The target is a bacterial VRR-NUC domain protein.

Target sequence: MITKPAPLESSIVKAILKYLNSLPECYAVKTYGDAKRAGTPDIDGCLKGRSLKLEVKRPEPYGTPLTKLQAETLERWRKAGAITGVVRSVQDVKELLQKEGVIEK

Starting minibinder sequence: LNRREYREIFDDYLPEARRAGEVPPPESPEDDEAMLRTFVGYVLGLGAGESPEAQRQIDAVLRQQ

A model of the two together, with the target as the first chain:
């Protein structure tokens, strides 16, 4: 039984979306329903003209591992020029965007 | 994100996590605050947020209204 309040994936998605949509020149949404196929990233957006595709996972050791299909899908988006990543926190998103040069520290 | 935004997300999280059998309900206002702080620690990428440095970062975030 897990007694610590480790966030659900949905909670992390909500936090990331609040952060992303607070940024200038950024719009992001959660992928839903019939658009969600095996491997489809959890968050879809656009930041300063760049496509943004994020897979969200719970912090270790919770949740499920990244599947091969999820990894392959992200790699296809990355090769096409999108900002991609597997993120477990708002800080992971900040670090990714800083690494991509689309936000400052 | 500020305290109000984290509180909103945490309040949505608790009943869902309780239905999933992952967390008990808070037993007191102090327990609720401790649970919120741990939750925020995870969302900030600090794990359960138990180190003094993690606590300082959680404090800084939760002081923002």
């Amino acid at each position: 039984m897990i007694t610590k309040p480790a966030p659900l994936e949905s909670s992390i998605v909500k936090a990331i979306l609040k952060y992303l949509n607070s940024l200038p020149e950024c719009y992001a949404v959660k992928t839903y329903g019939d658009a969600k196929r095996a491997g489809t990233p959890d968050i879809d957006g656009c930041l300063k003209g760049r496509s943004l595709k994020l897979e969200v996972k719970r912090p270790e050791p919770y949740g499920t591992p990244l599947t091969k299909l999820q990894a392959e899908t992200l790699e296809r988006w990355r090769k096409a020029g999108a900002i991609t990543g597997v993120v477990r926190s708002v800080q992971d998103v900040k670090e990714l965007l800083q690494k991509e040069g689309v936000i400052e520290k | 994100l500020n305290r109000r935004e984290y509180r909103e997300i945490f309040d949505d999280y608790l009943p869902e996590a309780r239905r999933a059998g992952e967390v008990p309900p808070p037993e007191s206002p102090e327990d609720d605050e401790a649970m919120l702080r741990t939750f925020v620690g995870y969302v900030l990428g600090l794990g359960a947020g138990e180190s003094p440095e993690a606590q300082r970062q959680i404090d800084a975030v939760l002081r923002q209204q």

Every structure and effect on binding described here comes from computation, not experiment.

Does L1Y improve binding, or is it a liability? In the starting design, which serves as the reference until a step betters it, the binder's N-terminal Leu1 rests on target Ala15 and Lys18.

Prediction: It's a serious liability. No reliable complex emerges, so the tyrosine's contacts are unknown. Its ring may suit this helical surface less well than a compact leucine.

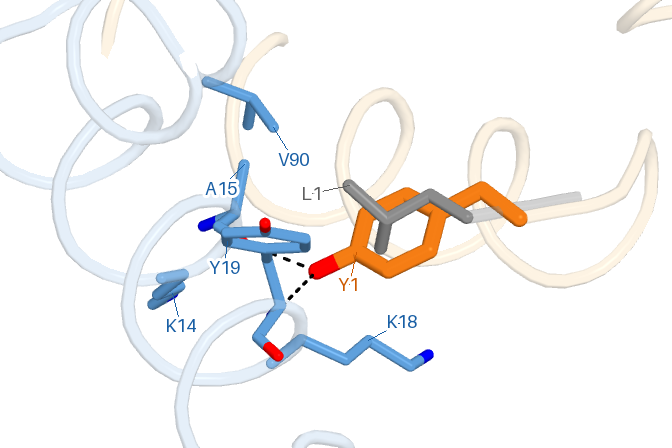
L1Y beside target Ala15, Lys18 and Tyr19, with the old side chain gray, the new one orange and target residues blue. Only one of the repeated predictions is pictured each time, with dashes for its possible hydrogen bonds; some don't hold up in repeat predictions, and the text doesn't count them.

Is the combination of E5K, V23L and P24I harmful or helpful? Glu5, in the binder's first helix, grazes target Lys18. In the following loop, Val23 lies against target Pro5 and Pro24 brushes Thr3.

Prediction: Harmful, apparently. Leu23 keeps the Pro5 contact, Ile24 finds no lasting partner, and binder Glu16 gains a hydrogen bond to target Ser10. Lys5 sits against the target's Lys18, so repulsion may contribute, though the replacements are not tested separately.

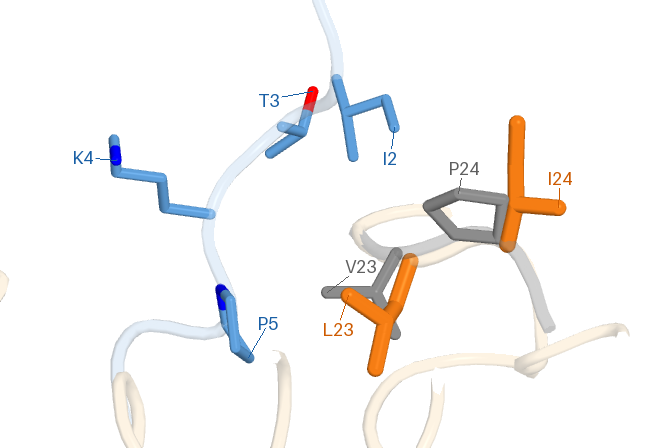
V23L and P24I near target Thr3, Lys4 and Pro5.

Is the T38W, Y42M, L44Y variant a stronger binder? All three sit in the second helix: Thr38 touches target Pro5, Tyr42 covers Pro5, Ala6, Pro7 and Pro59, and Leu44 skims Ser89 and Gln91.

Prediction: No, it's weaker. Trp38 spreads over target Pro5 to Pro7, and Tyr44 touches Val90 and hydrogen-bonds to Gln91 and Lys94. But binder Met42, Tyr13 and Met35 no longer reach Pro5, and Glu50 loses its salt bridge to target Lys4. The losses may outweigh the gains.

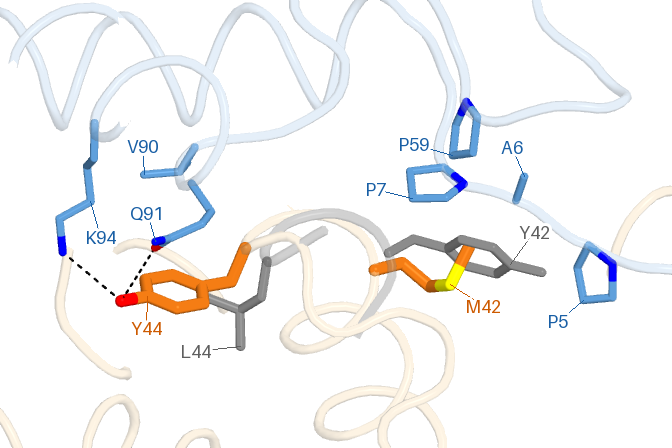
Y42M and L44Y with target Pro5, Pro7, Pro59, Gln91 and Lys94.

Do M35Q, F39L and E50Y together improve binding, or are they a liability? In the second helix, Met35 meets target Pro5 and Phe39 meets Pro7 and Ser11, while the loop residue Glu50 pairs with target Lys4.

Prediction: They're a major liability, leaving no dependable binding arrangement. Losing nonpolar bulk or the charge pair could be responsible, but the effects cannot be separated.

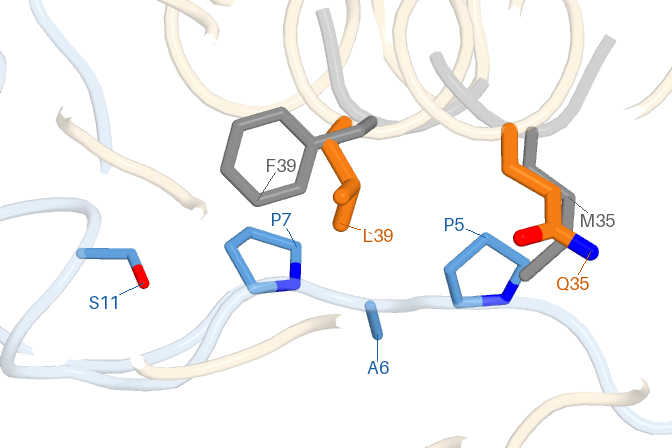
F39L and M35Q near target Pro5, Pro7 and Ser11.

Is pairing Y13L with F39Y harmful or helpful? Tyr13, in the first helix, lies along target Pro5 to Leu8 and Ser11, and hydrogen-bonds to the Ala6 backbone. Binder Phe39 shares Pro7 and Ser11 with it.

Prediction: Very harmful, apparently, and the binder cannot be placed with confidence. Leucine lacks the ring and hydroxyl of Tyr13, a plausible cause, although the added hydroxyl at position 39 may also matter.

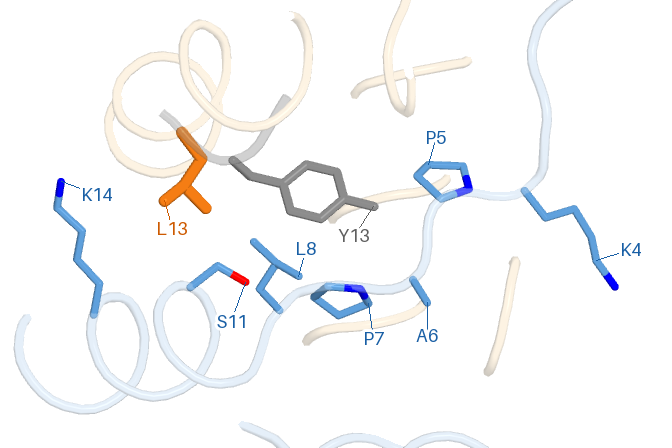
Y13L beside target Pro5 to Leu8 and Ser11.

Is the E5N variant a stronger binder? The reference's Glu5 makes only glancing contact with target Lys18.

Prediction: No, it's much weaker. Asn5 also just grazes Lys18, and binder Leu1 slips off target Ala15. Losing a negative charge near the lysine may matter, but these small contact changes hardly explain so large a drop.

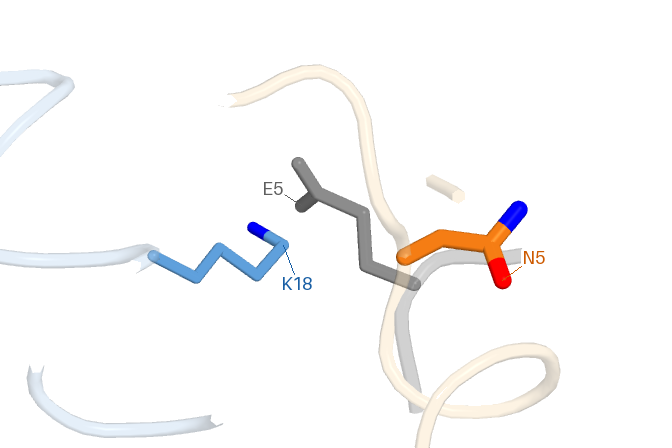
E5N next to target Lys18.

Do Y42D and L44I improve binding, or are they a liability? The binder's Tyr42 spans target Pro5 to Pro7 and Pro59, while Leu44 only brushes Ser89 and Gln91.

Prediction: Together they're a liability. Asp42 forms a salt bridge with target Lys4, and Ile44 makes a backbone hydrogen bond with Gln91. However, Asp42 keeps only Pro7 of the old packing, and binder Tyr13, Met35 and Thr38 all leave Pro5. The new polar contacts seem not to compensate for uncovering the prolines.

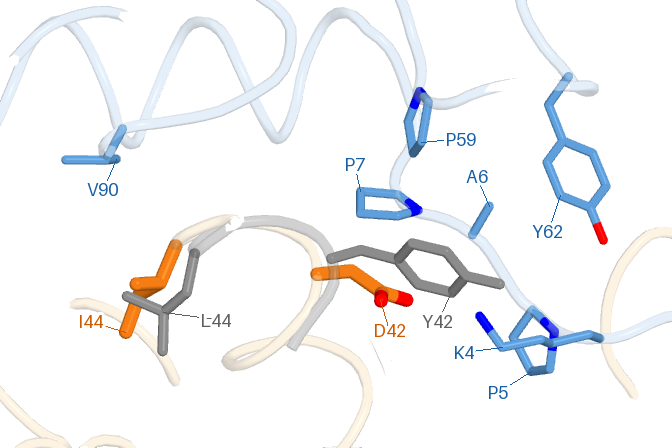
Y42D and L44I with target Lys4, Pro5, Pro7 and Pro59.

Is the set L1E, Y13I and E16D harmful or helpful? Binder Leu1 touches target Ala15 and Lys18, Tyr13 lines the Pro5 to Leu8 loop, and Glu16, a helical turn further on, leans on Leu8.

Prediction: Very harmful, apparently. The binder shifts: Glu1 has no stable partner, Ile13 moves to target Lys14 and Ala15, and Asp16 pairs with Lys14, whose former partner, binder Asp12, switches to Lys18. This suggests a lost anchor, perhaps Tyr13, though no single replacement can be blamed.

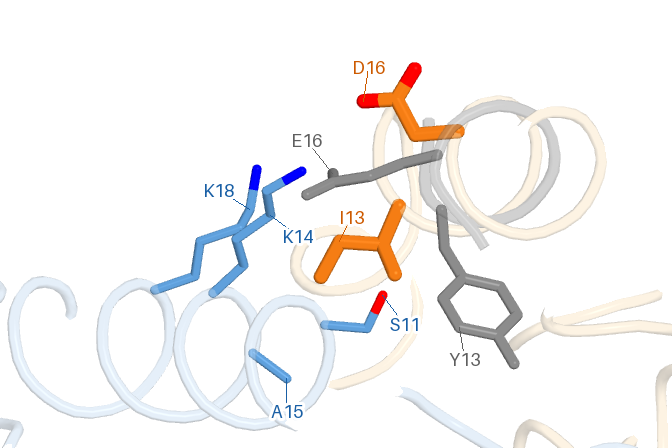
Y13I and E16D near target Lys14 and Ala15, with the old binder laid onto the new pose.

Is the I9Y variant a stronger binder? Ile9, in the binder's first helix, nestles against target Ser11, Lys14, Ala15 and Lys18.

Prediction: No, it's far weaker, with no convincing bound structure. Tyrosine is probably too large for this close fit between helices.

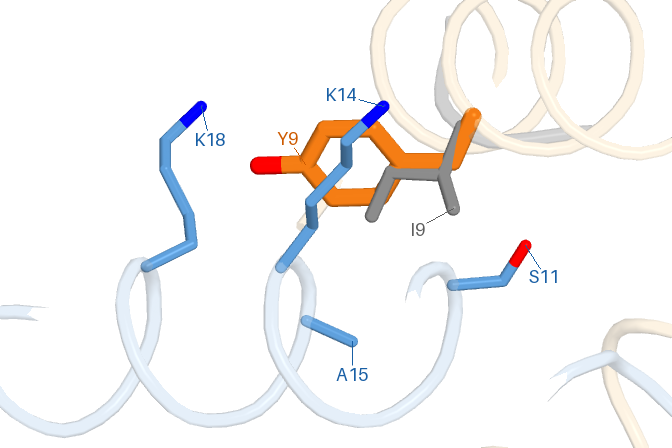
I9Y facing target Ser11, Lys14, Ala15 and Lys18.

Do E8K and V43L improve binding, or are they a liability? Glu8, in the first helix, forms a salt bridge with target Lys18. Val43, in the second, touches target Pro7 and shares a backbone hydrogen bond with Val90.

Prediction: They improve binding, and both are carried into a new reference. Leu43 keeps the valine's contacts and also reaches target Ile12 and Ala15. Lys8 has no steady partner, binder Ile9 leaves Lys18, and Glu16 hydrogen-bonds to target Ser10. Fuller nonpolar packing by the longer leucine is a likely explanation, though it is not tested alone.

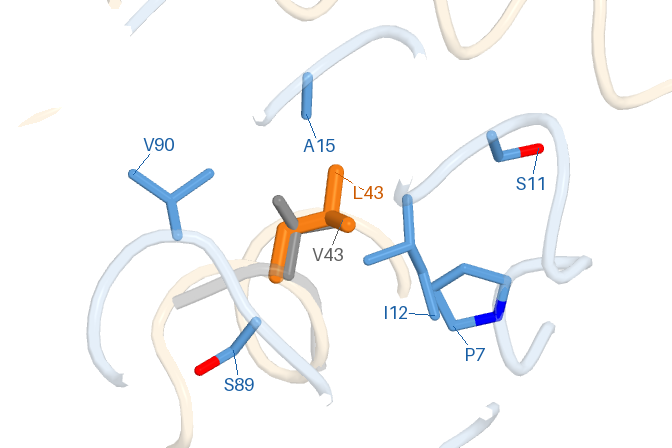
V43L among target Pro7, Ile12, Ala15 and Val90.

Is Y13N harmful or helpful? In the new reference, Tyr13 still runs along target Pro5 to Leu8 and hydrogen-bonds to the Ala6 backbone.

Prediction: Severely harmful, apparently, with no trustworthy complex. Asparagine can form hydrogen bonds but is short and offers little nonpolar surface. Along with the leucine and isoleucine variants, this suggests the site needs tyrosine's reach and ring.

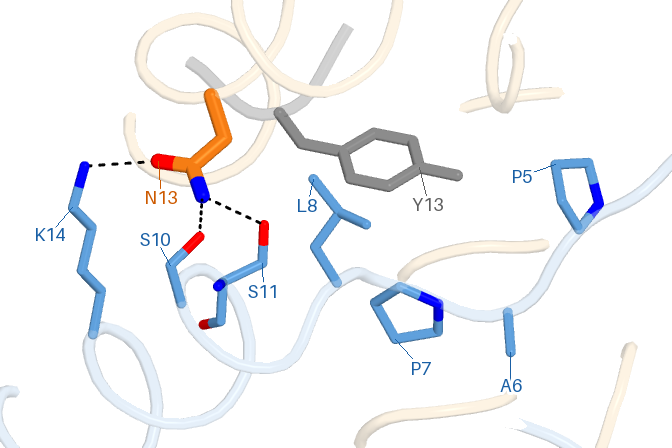
Y13N beside target Pro5, Ala6, Pro7 and Leu8.

Is the L1Y variant of the current reference a stronger binder? Here Leu1 contacts target Tyr19 as well as Ala15 and Lys18.

Prediction: No, it's much weaker. Tyr1 touches Ala15 and Lys18 and hydrogen-bonds to the Ala15 backbone, but misses Tyr19, and binder Glu16 loses its bond to target Ser10. As in the first step, leucine's shape seems the better fit.

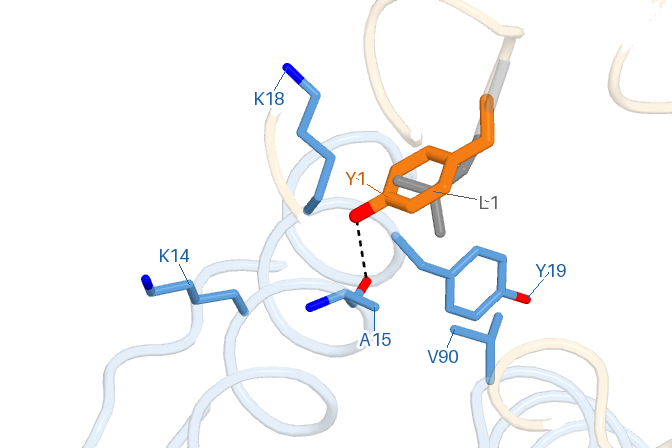
L1Y with target Ala15, Lys18 and Tyr19.

Does Y42I improve binding, or is it a liability? The binder's Tyr42 ring bridges the target's Pro5 to Pro7 stretch and Pro59.

Prediction: It's a large liability. Ile42 reaches only Pro7, although binder Phe39 picks up Pro5. Nonpolar character alone seems insufficient, since neither isoleucine nor the earlier methionine covers everything the broad ring does.

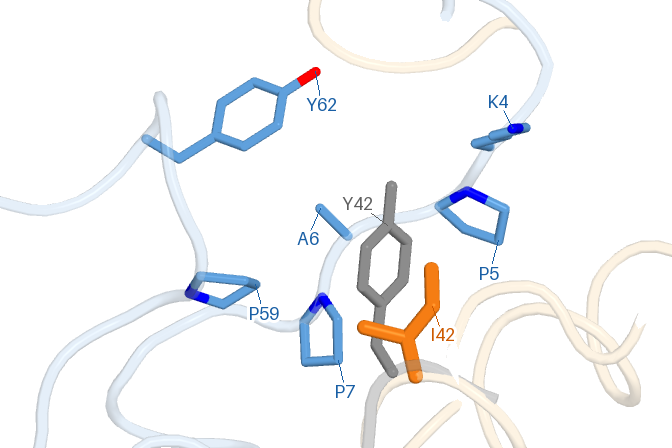
Y42I near target Pro5, Ala6, Pro7 and Pro59.

Are L1Q, E5Q and G45Q together harmful or helpful? Binder Leu1 sits on target Ala15, Lys18 and Tyr19, and Glu5 by now packs against Lys18 in a salt bridge. Gly45, just past the second helix, skims target Ser89 and Gln91.

Prediction: Very harmful, apparently, and no well-defined complex remains. The glutamines remove a nonpolar side chain, a negative charge and a flexible glycine at once, and any of these could matter.

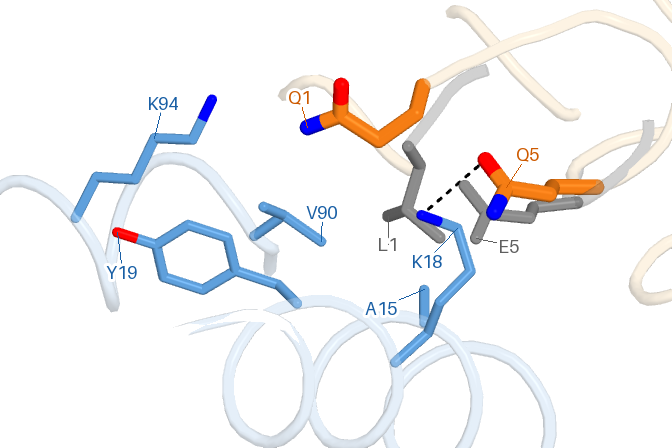
L1Q and E5Q near target Ala15, Lys18 and Tyr19.

Is the E5D variant a stronger binder? The reference's Glu5 lies against target Lys18 and pairs with its charge.

Prediction: Yes, stronger, and it becomes the reference. Asp5 keeps both interactions, while binder Glu16 loses its hydrogen bond to target Ser10. The contacts do not explain the gain, though a shorter acid may hold the salt bridge with less flexibility to give up. The poor result with similarly sized asparagine suggests that the charge matters.

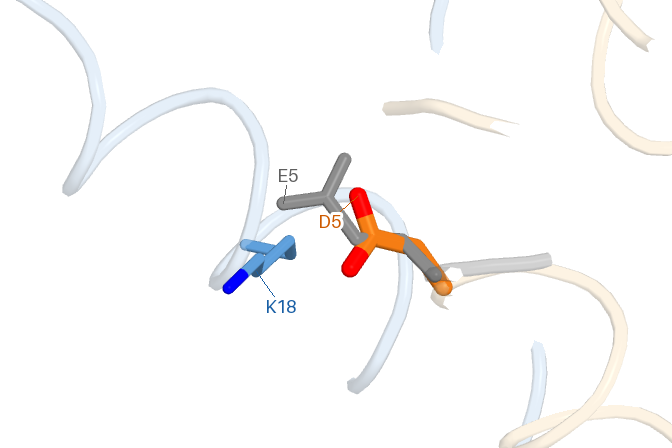
E5D next to target Lys18.

Do A20R, P24A and P25Q improve binding, or are they a liability? Ala20, at the end of the first helix, and the loop residue Pro25 have no regular target partners, while Pro24 grazes target Met1 and Thr3.

Prediction: They improve binding, and all three are kept. Arg20 packs on target Leu8 despite the like charge of nearby Arg58, Ala24 brushes Ile2, and Gln25 stays unengaged. Binder Glu22 gains backbone hydrogen bonds with target Thr3. Removing the prolines may let the loop settle there, but the credit could also belong to Arg20.

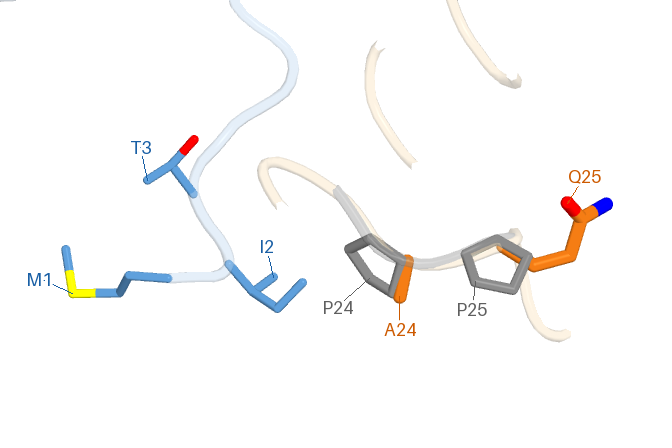
P24A and P25Q beside target Met1, Ile2 and Thr3.

The best design carries E5D, E8K, A20R, P24A, P25Q and V43L. It has a confidently modelled interface and is predicted to bind far better than the start.

Final sequence: LNRRDYRKIFDDYLPEARRRGEVAQPESPEDDEAMLRTFVGYLLGLGAGESPEAQRQIDAVLRQQ

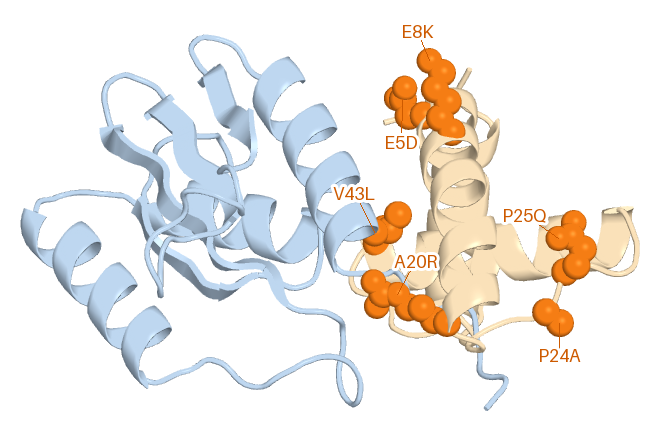
The final complex, with the target pale blue, the binder pale orange and side chains that differ from the start as orange spheres.

What does this target want from a binder? The predictions favor broad coverage of its Pro5 to Leu8 loop by the binder's aromatic Tyr13 and Tyr42, supported by Met35, Thr38 and Phe39. Along the target helix that follows, they favor aliphatic side chains: Leu1, Ile9 and probably Leu43, which reaches target Ile12 and Ala15.

Around this core, the favored design sets acids against the target's basic residues: Asp5 with Lys18, Asp12 with Lys14, Glu22 with Arg58 and Glu50 with Lys4. Only position 5 is tested alone, and it prefers aspartate. Backbone hydrogen bonds to target Thr3, Ala6 and Val90 complete the fit.

The predictions argue against tyrosine at binder position 1 or 9, smaller side chains at 13 or 42, and an uncharged or positive residue at 5. They also disfavor trading away packing on target Pro5 for new polar contacts at the edges.